# Reviewing a minibinder against a tautomerase family protein

The binder covers a largely helical surface on a tautomerase family protein from Gammaproteobacteria, where arginines, glutamates and glutamines lie alongside a few nonpolar residues. It is a 63-residue minibinder that meets this surface with its second and third helices.

Target sequence: MPLLTFDLIEGRTEQEIKTLLDAAHRAVLRAFEVPERDRYQIVHENKAHHMVIDDTGLGLTRSRDLVVVRVYTSPRSEAQKQRFFAILQGELAEHCGLSGDDLMVSIISNQKGDWSFGRGVAQYLTGDL

Starting binder sequence: MVLSEEEKRELARSLGLTDLDFKDAMIFAAAQARGKGDSSEEFFTASFLRYAFDLRDERAARQ

At the start, helix 2 faces the target's Arg30, Gln82, Ala86, Ile87 and Glu94, while helix 3 reaches its Glu33, Gln82 and Arg83. Each step changes the parent sequence, meaning the best binder so far, and is judged against it. All structures and effects are computed, and none is confirmed by experiment.

## Step 1: S47N

S47N leaves computed binding about the same, so the parent sequence keeps Ser47. Neither serine nor asparagine makes a lasting contact with the target from this helix 3 position, which probably explains the indifference.

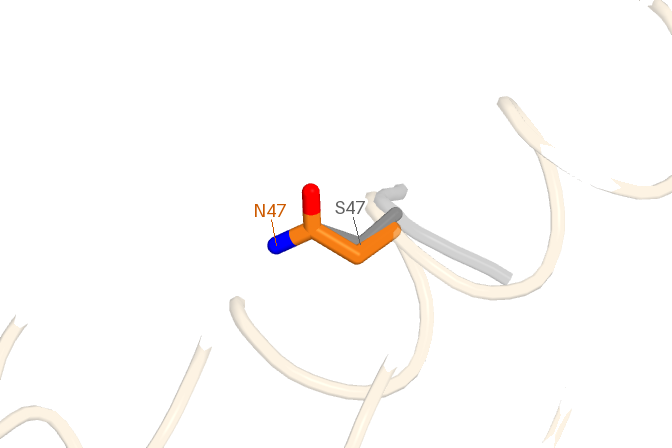
Close-up of S47N, with the old side chain gray and the new one orange; target residues are blue in the close-ups, but none is near enough to appear here. Dashes in these pictures mark polar contacts in a single prediction; the text counts only contacts that most of the models share.

## Step 2: I27W

I27W is expected to enhance affinity and joins the parent sequence. On helix 2, Ile27 rests against the target's Ala86, whereas tryptophan lies across the target's Gly90, Glu91 and Glu94. Glycine has no side chain, so it plausibly leaves room for a broad ring to settle against the helix and the neighbouring glutamates' methylene groups.

Elsewhere, the binder's Asp24 and Leu55 gain packing against the target's Arg30 and Arg83, respectively, while its Arg59 and Arg62 lose packing against the target's Glu33.

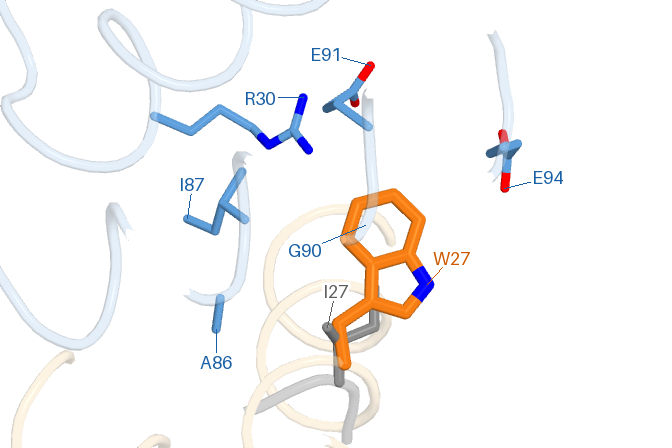
I27W with the target's Arg30, Ala86, Ile87, Gly90, Glu91 and Glu94.

## Step 3: R62K

R62K is predicted to be tolerated without benefit, and Arg62 stays. Lysine preserves the salt bridge from helix 3 to the target's Glu33, although the binder's Leu55 loses contact with the target's Arg83. Either positive side chain appears able to serve this loop glutamate.

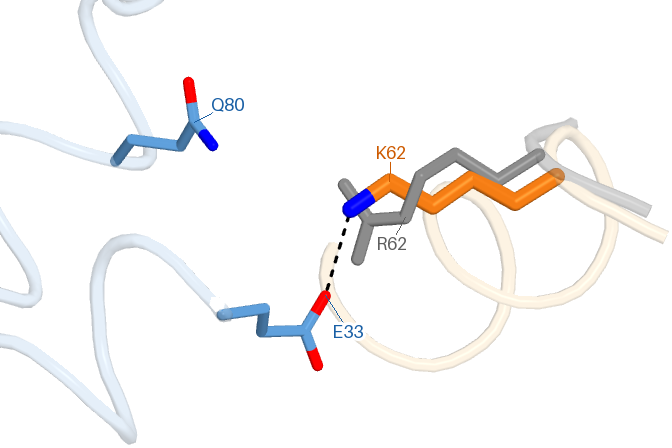
R62K beside the target's Glu33 and Gln80.

## Step 4: D24H/R62E

D24H/R62E brings a large predicted loss and is dropped. On helix 2, His24 still lies against the target's Arg30 and Ile87 but lacks the aspartate's salt bridge to that arginine. On helix 3, Glu62 replaces a salt bridge with a like charge beside the target's Glu33. The binder's Arg59 also ends up near the target's Arg30, another pairing of like charges. Poorer charge matching is the likely cause, though this step cannot divide the loss between the changes.

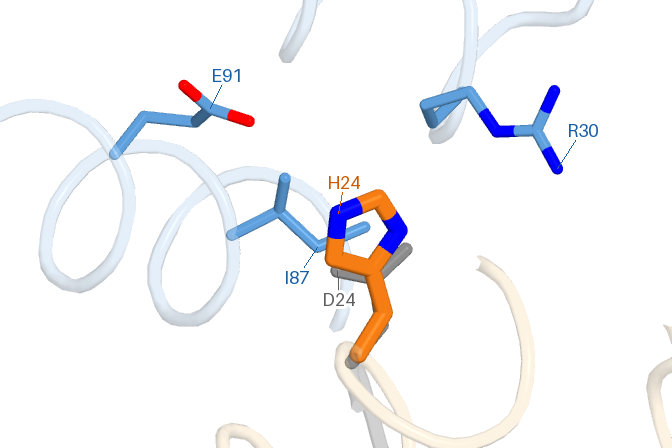
D24H among the target's Arg30, Ile87 and Glu91.

## Step 5: K23E

With K23E, computed binding goes down sharply, and the parent sequence is unchanged. Lys23 on helix 2 forms a salt bridge with the target's Glu94. The glutamate variant cannot be placed reliably on the target, so its contacts are unknown, but repulsion from this acidic stretch is a reasonable inference.

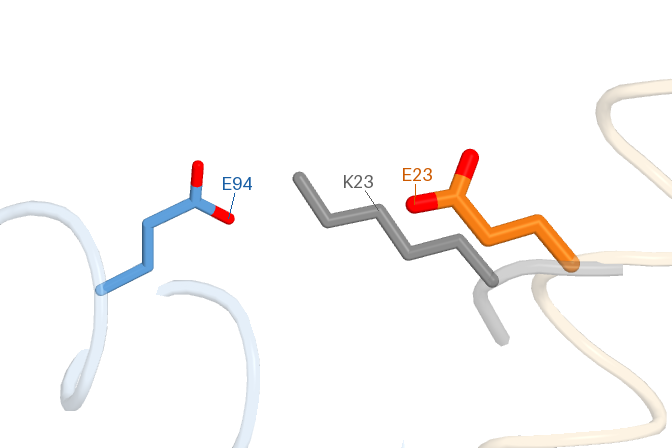
K23E and the target's Glu94.

## Step 6: E58Q

E58Q is predicted to diminish binding and is not kept. Glu58 on helix 3 lies against the target's Gln80 and forms a salt bridge with its Arg83, despite sitting near its Glu33. Glutamine offers only a hydrogen bond to that arginine, suggesting that the charge pair is worth more than relief from the nearby acid. The binder's Trp27 and Leu55 also lose packing against the target's Glu94 and Arg83, respectively.

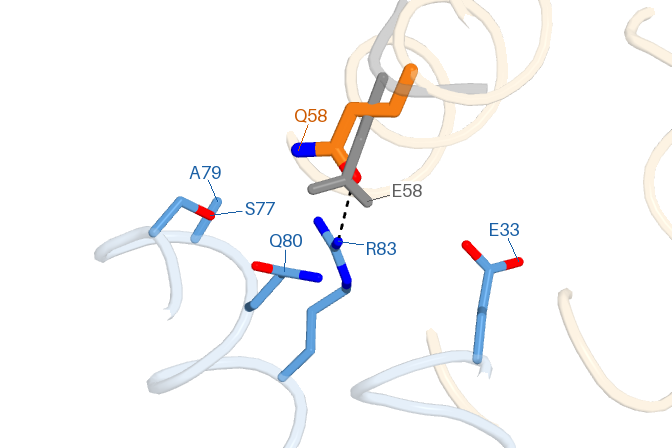
E58Q with the target's Glu33, Ser77, Ala79, Gln80 and Arg83.

## Step 7: F28V

F28V is expected to reduce affinity, so Phe28 remains. From helix 2, its ring covers the target's Gln82 and Ala86. Valine keeps the alanine contact but touches the target's Arg83 in place of Gln82, and the binder's Trp27 and Leu55 lose the same packing as in the previous step. A short, branched side chain probably fills this space less well.

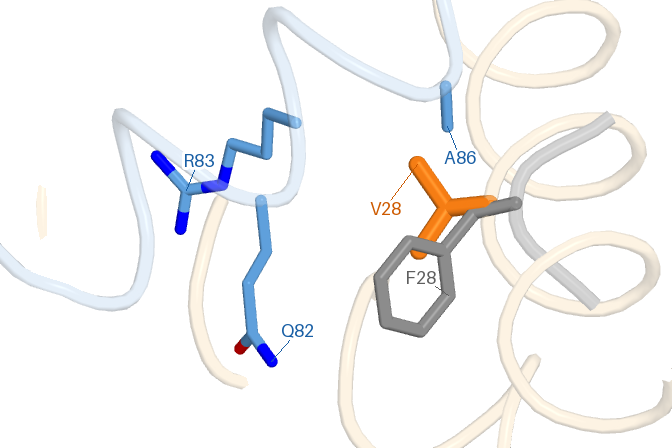
F28V against the target's Gln82, Arg83 and Ala86.

## Step 8: M1S/K23R

M1S/K23R gives a predicted gain, and both changes are carried forward. Binder position 1, in a loop, has no lasting target contact either way. At position 23, arginine moves the salt bridge from the target's Glu94 to its Glu91, while approaching the like charge of its Arg30.

That target arginine gains a backbone hydrogen bond with the binder's Leu20 and a salt bridge with the binder's Asp21, though it loses packing with binder Asp24 and has binder Arg59 nearby. The contacts make K23R the likelier contributor, but neither change is tested alone.

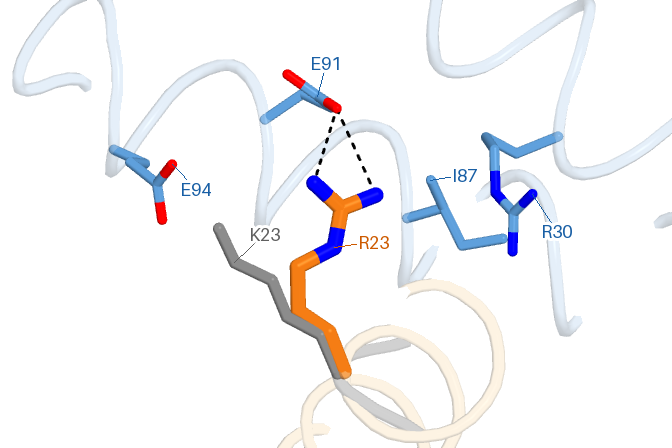
K23R with the target's Arg30, Ile87, Glu91 and Glu94.

## Step 9: D54I/E58V

D54I/E58V is predicted to be very damaging and is discarded. On helix 3, Asp54 only grazes the target's Arg83, while Glu58 forms a salt bridge with it. With both acids made nonpolar, the prediction yields no trustworthy arrangement of the complex. Losing the bridge would fit the result of E58Q, but D54I may contribute too.

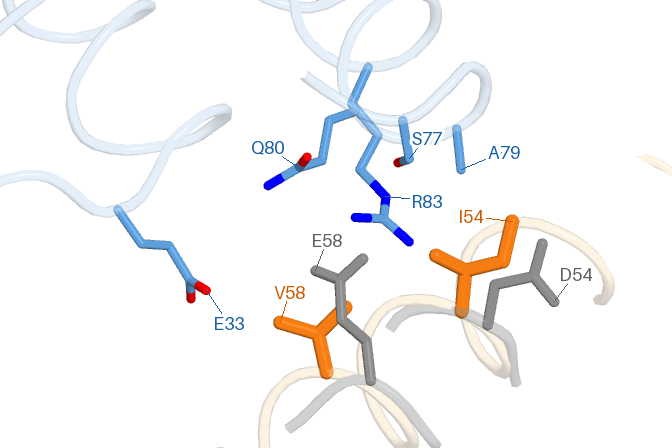
D54I/E58V laid onto the parent sequence's pose, with the target's Glu33, Ser77, Ala79, Gln80 and Arg83.

## Step 10: L20E

Computed binding goes down with L20E, and Leu20 is retained. This helix 2 leucine lies against the target's Arg30 and makes a backbone hydrogen bond to it. Glutamate keeps the packing and forms a salt bridge, but the hydrogen bond disappears, as does the bridge from the binder's Asp21. The new acid seems to compete with its neighbour for the same arginine.

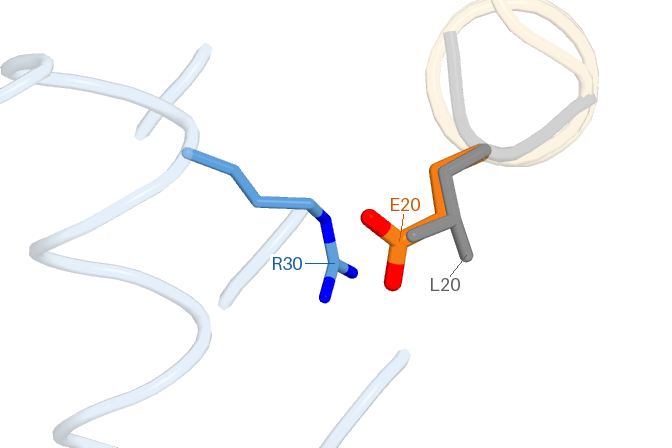
L20E beside the target's Arg30.

## Step 11: D57E

D57E is predicted to be neutral, and the parent sequence keeps Asp57. Neither acid engages the target consistently from this helix 3 position, so an extra methylene group with the same charge apparently matters little.

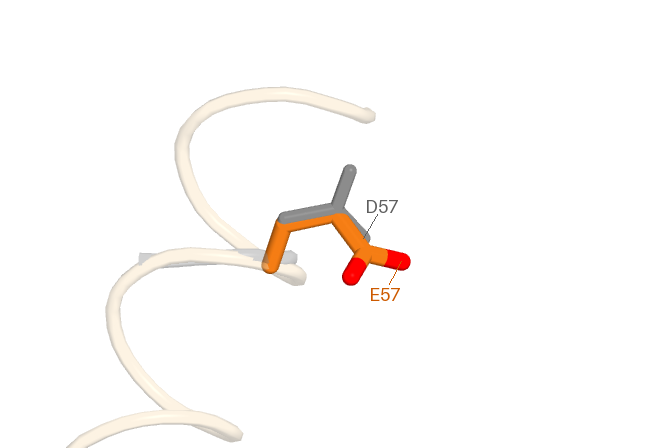
D57E, with no target residue near enough to be drawn.

## Step 12: R34L/R59H

R34L/R59H produces a predicted loss and is set aside. Arg34 on helix 2 only brushes the target's Gln89, and leucine makes no lasting contact. Arg59 on helix 3 forms a salt bridge with the target's Glu33, which the shorter, mostly neutral histidine scarcely reaches. That lost bridge may outweigh removing a like charge near the target's Arg30, although the effects of the two changes are not separated.

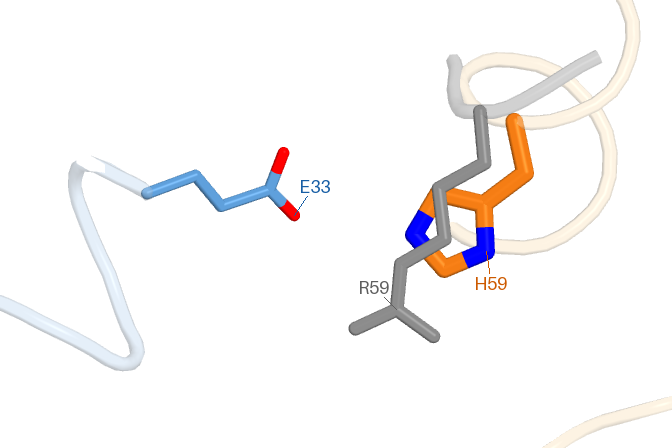
R59H and the target's Glu33.

## Step 13: D24M

D24M is expected to reduce affinity greatly, so Asp24 stays. The aspartate pairs with the target's Arg30 while resting against its Ile87. Methionine cannot supply that charge, and the variant has no dependable modelled position on the target. This single change suggests that the salt bridge helps to anchor helix 2.

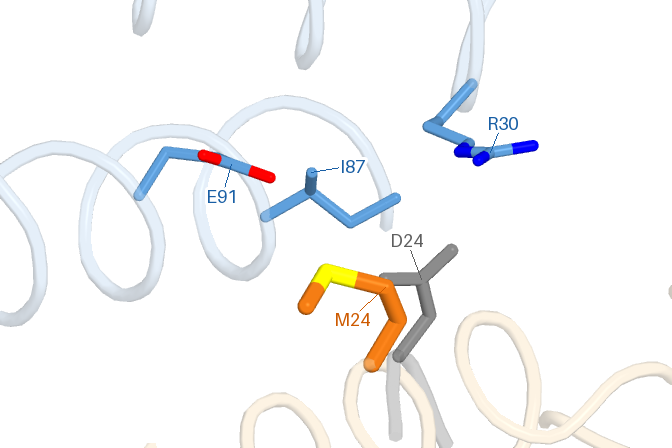
D24M among the target's Arg30, Ile87 and Glu91.

## Step 14: A25G

A25G is predicted to boost binding and enters the parent sequence. Neither residue holds a contact with the target from this helix 2 position, so the contacts do not explain the gain. Glycine usually destabilizes helices relative to alanine, which makes the result hard to generalize.

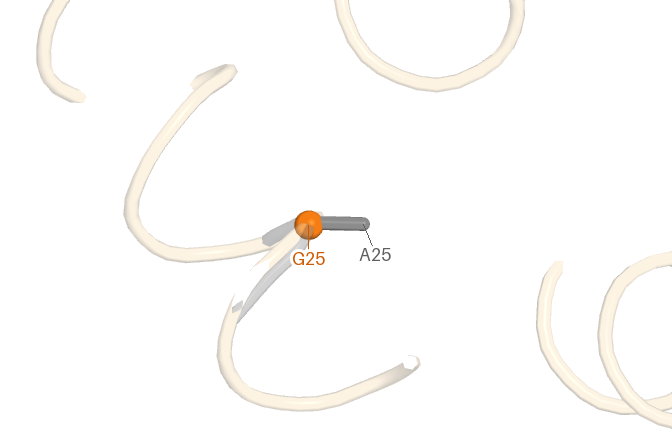
A25G, with no target residue close enough to show.

## Step 15: D24L

D24L causes a large predicted loss and is not adopted. Leucine fits against the target's Arg30 and Ile87, but the aspartate's salt bridge is gone. So are the bridges from binder Asp21 to target Arg30 and from binder Arg23 to target Glu91, along with the packing of binder Trp27 on target Ile87. New packing by the binder's Phe28 and Ala31 does not compensate. As with histidine and methionine, bulk seems a poor substitute for negative charge here.

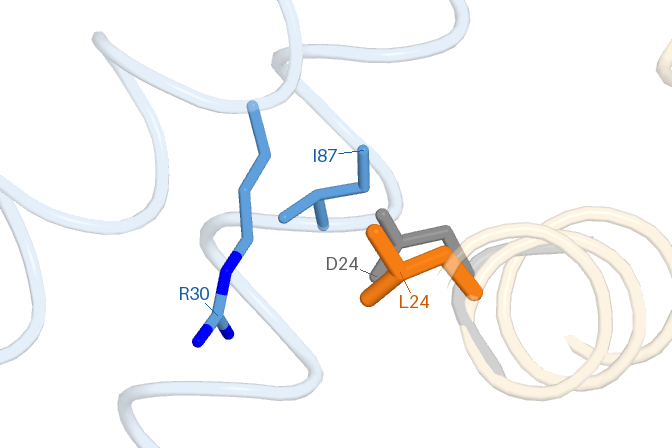
D24L against the target's Arg30 and Ile87.

## Step 16: W27D

Computed binding goes down steeply with W27D, and Trp27 remains. In the parent sequence its ring spans the target's Ile87, Gly90, Glu91 and Glu94, whereas the variant's placement is too uncertain to interpret. Aspartate probably suffers both from its small size and from bringing negative charge toward the glutamates.

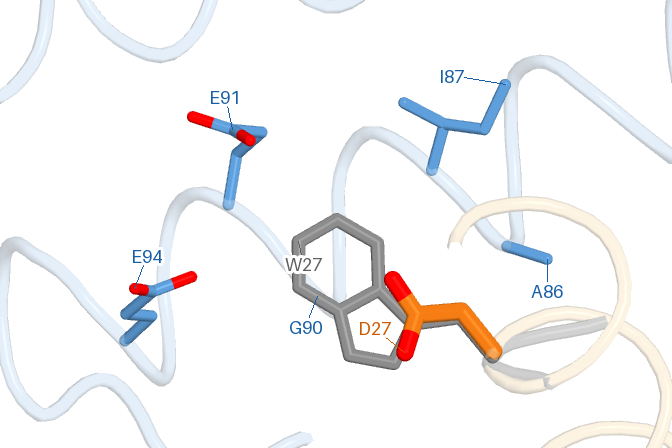
W27D with the target's Ala86, Ile87, Gly90, Glu91 and Glu94.

## Step 17: W27H

W27H is predicted to be highly damaging and is also dropped. Again no reliable complex emerges to compare with tryptophan's broad contact. Histidine is aromatic but smaller and more polar. Since isoleucine supports a modelled interface and tryptophan improves on it, this site appears to reward nonpolar surface and size more than a ring as such.

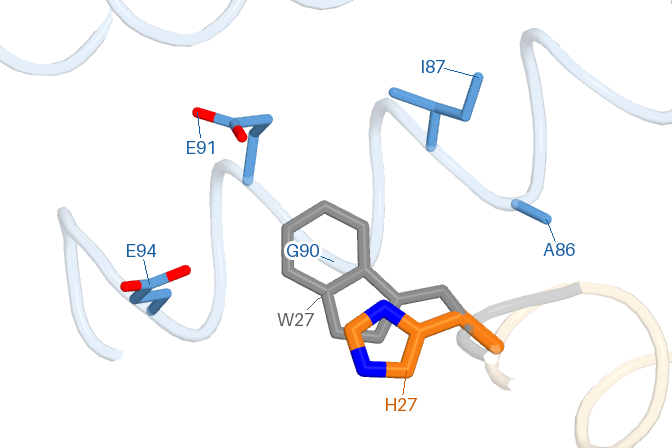
W27H with the target's Ala86, Ile87, Gly90, Glu91 and Glu94.

## Step 18: R50Y

R50Y is expected to reduce affinity sharply, and Arg50 is kept. This helix 3 arginine, hydrogen-bonded to the target's Gln82 at the start, now only skims it, and tyrosine makes similarly faint contact with the target's Ala79. The binder's Trp27 loses contact with the target's Glu94, yet binder Phe28 and Ala31 gain packing and binder Asp54 gains a salt bridge to target Arg83. These mixed shifts do not explain so large a loss.

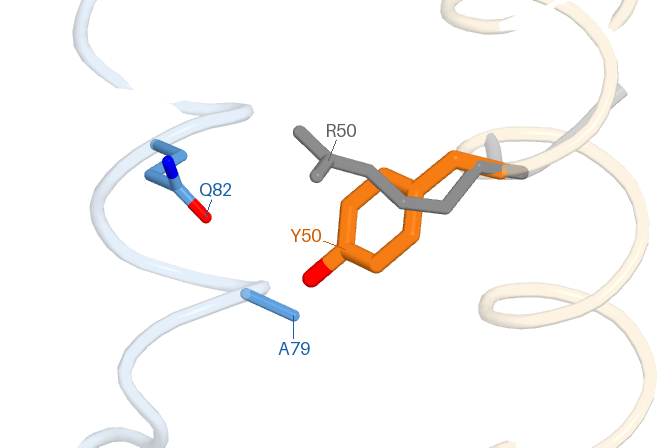
R50Y near the target's Ala79 and Gln82.

## The resulting design: M1S/K23R/A25G/I27W

The best design overall emerges from step 14 and shows a large predicted gain over the start, with a confidently modelled interface.

Final binder sequence: SVLSEEEKRELARSLGLTDLDFRDGMWFAAAQARGKGDSSEEFFTASFLRYAFDLRDERAARQ

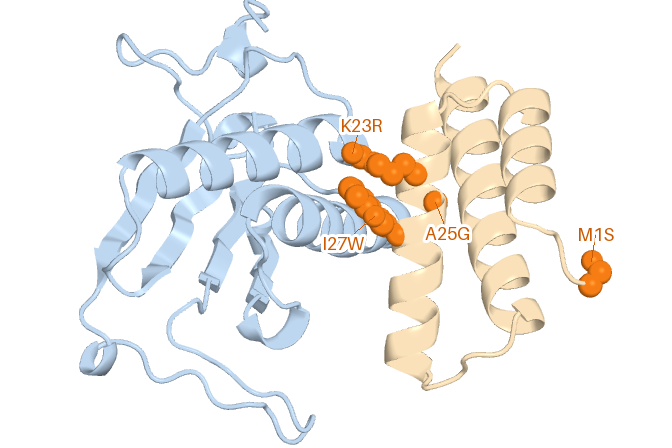
The whole final complex, with the target pale blue, the binder pale orange and the side chains that differ from the start as orange spheres.

## What this target wants from a binder

The predictions favor large nonpolar side chains on helix 2, flanked by matched charges. The binder's Trp27 covers the target's Ile87, Gly90, Glu91 and Glu94, and its Phe28 covers the target's Gln82 and Ala86. Around the target's Arg30, they favor an acid at binder position 24, supported by Leu20 and Asp21. Binder position 23 suits a positive side chain facing the target's Glu91 or Glu94.

On helix 3, the favored arrangement sets Glu58 and Tyr51 against the target's Arg83, with positive residues at 59 and 62 facing the target's Glu33. Lysine serves about as well as arginine at 62. The binder's Gly25 and Arg50 are preferred for reasons the contacts leave unclear, and its positions 47 and 57 tolerate the conservative changes tried.

The predictions argue against smaller or more polar residues at binder position 27, valine at 28, uncharged residues at 24 or 58, and acids at 20 or 23. A new contact deserves caution whenever it displaces existing ones.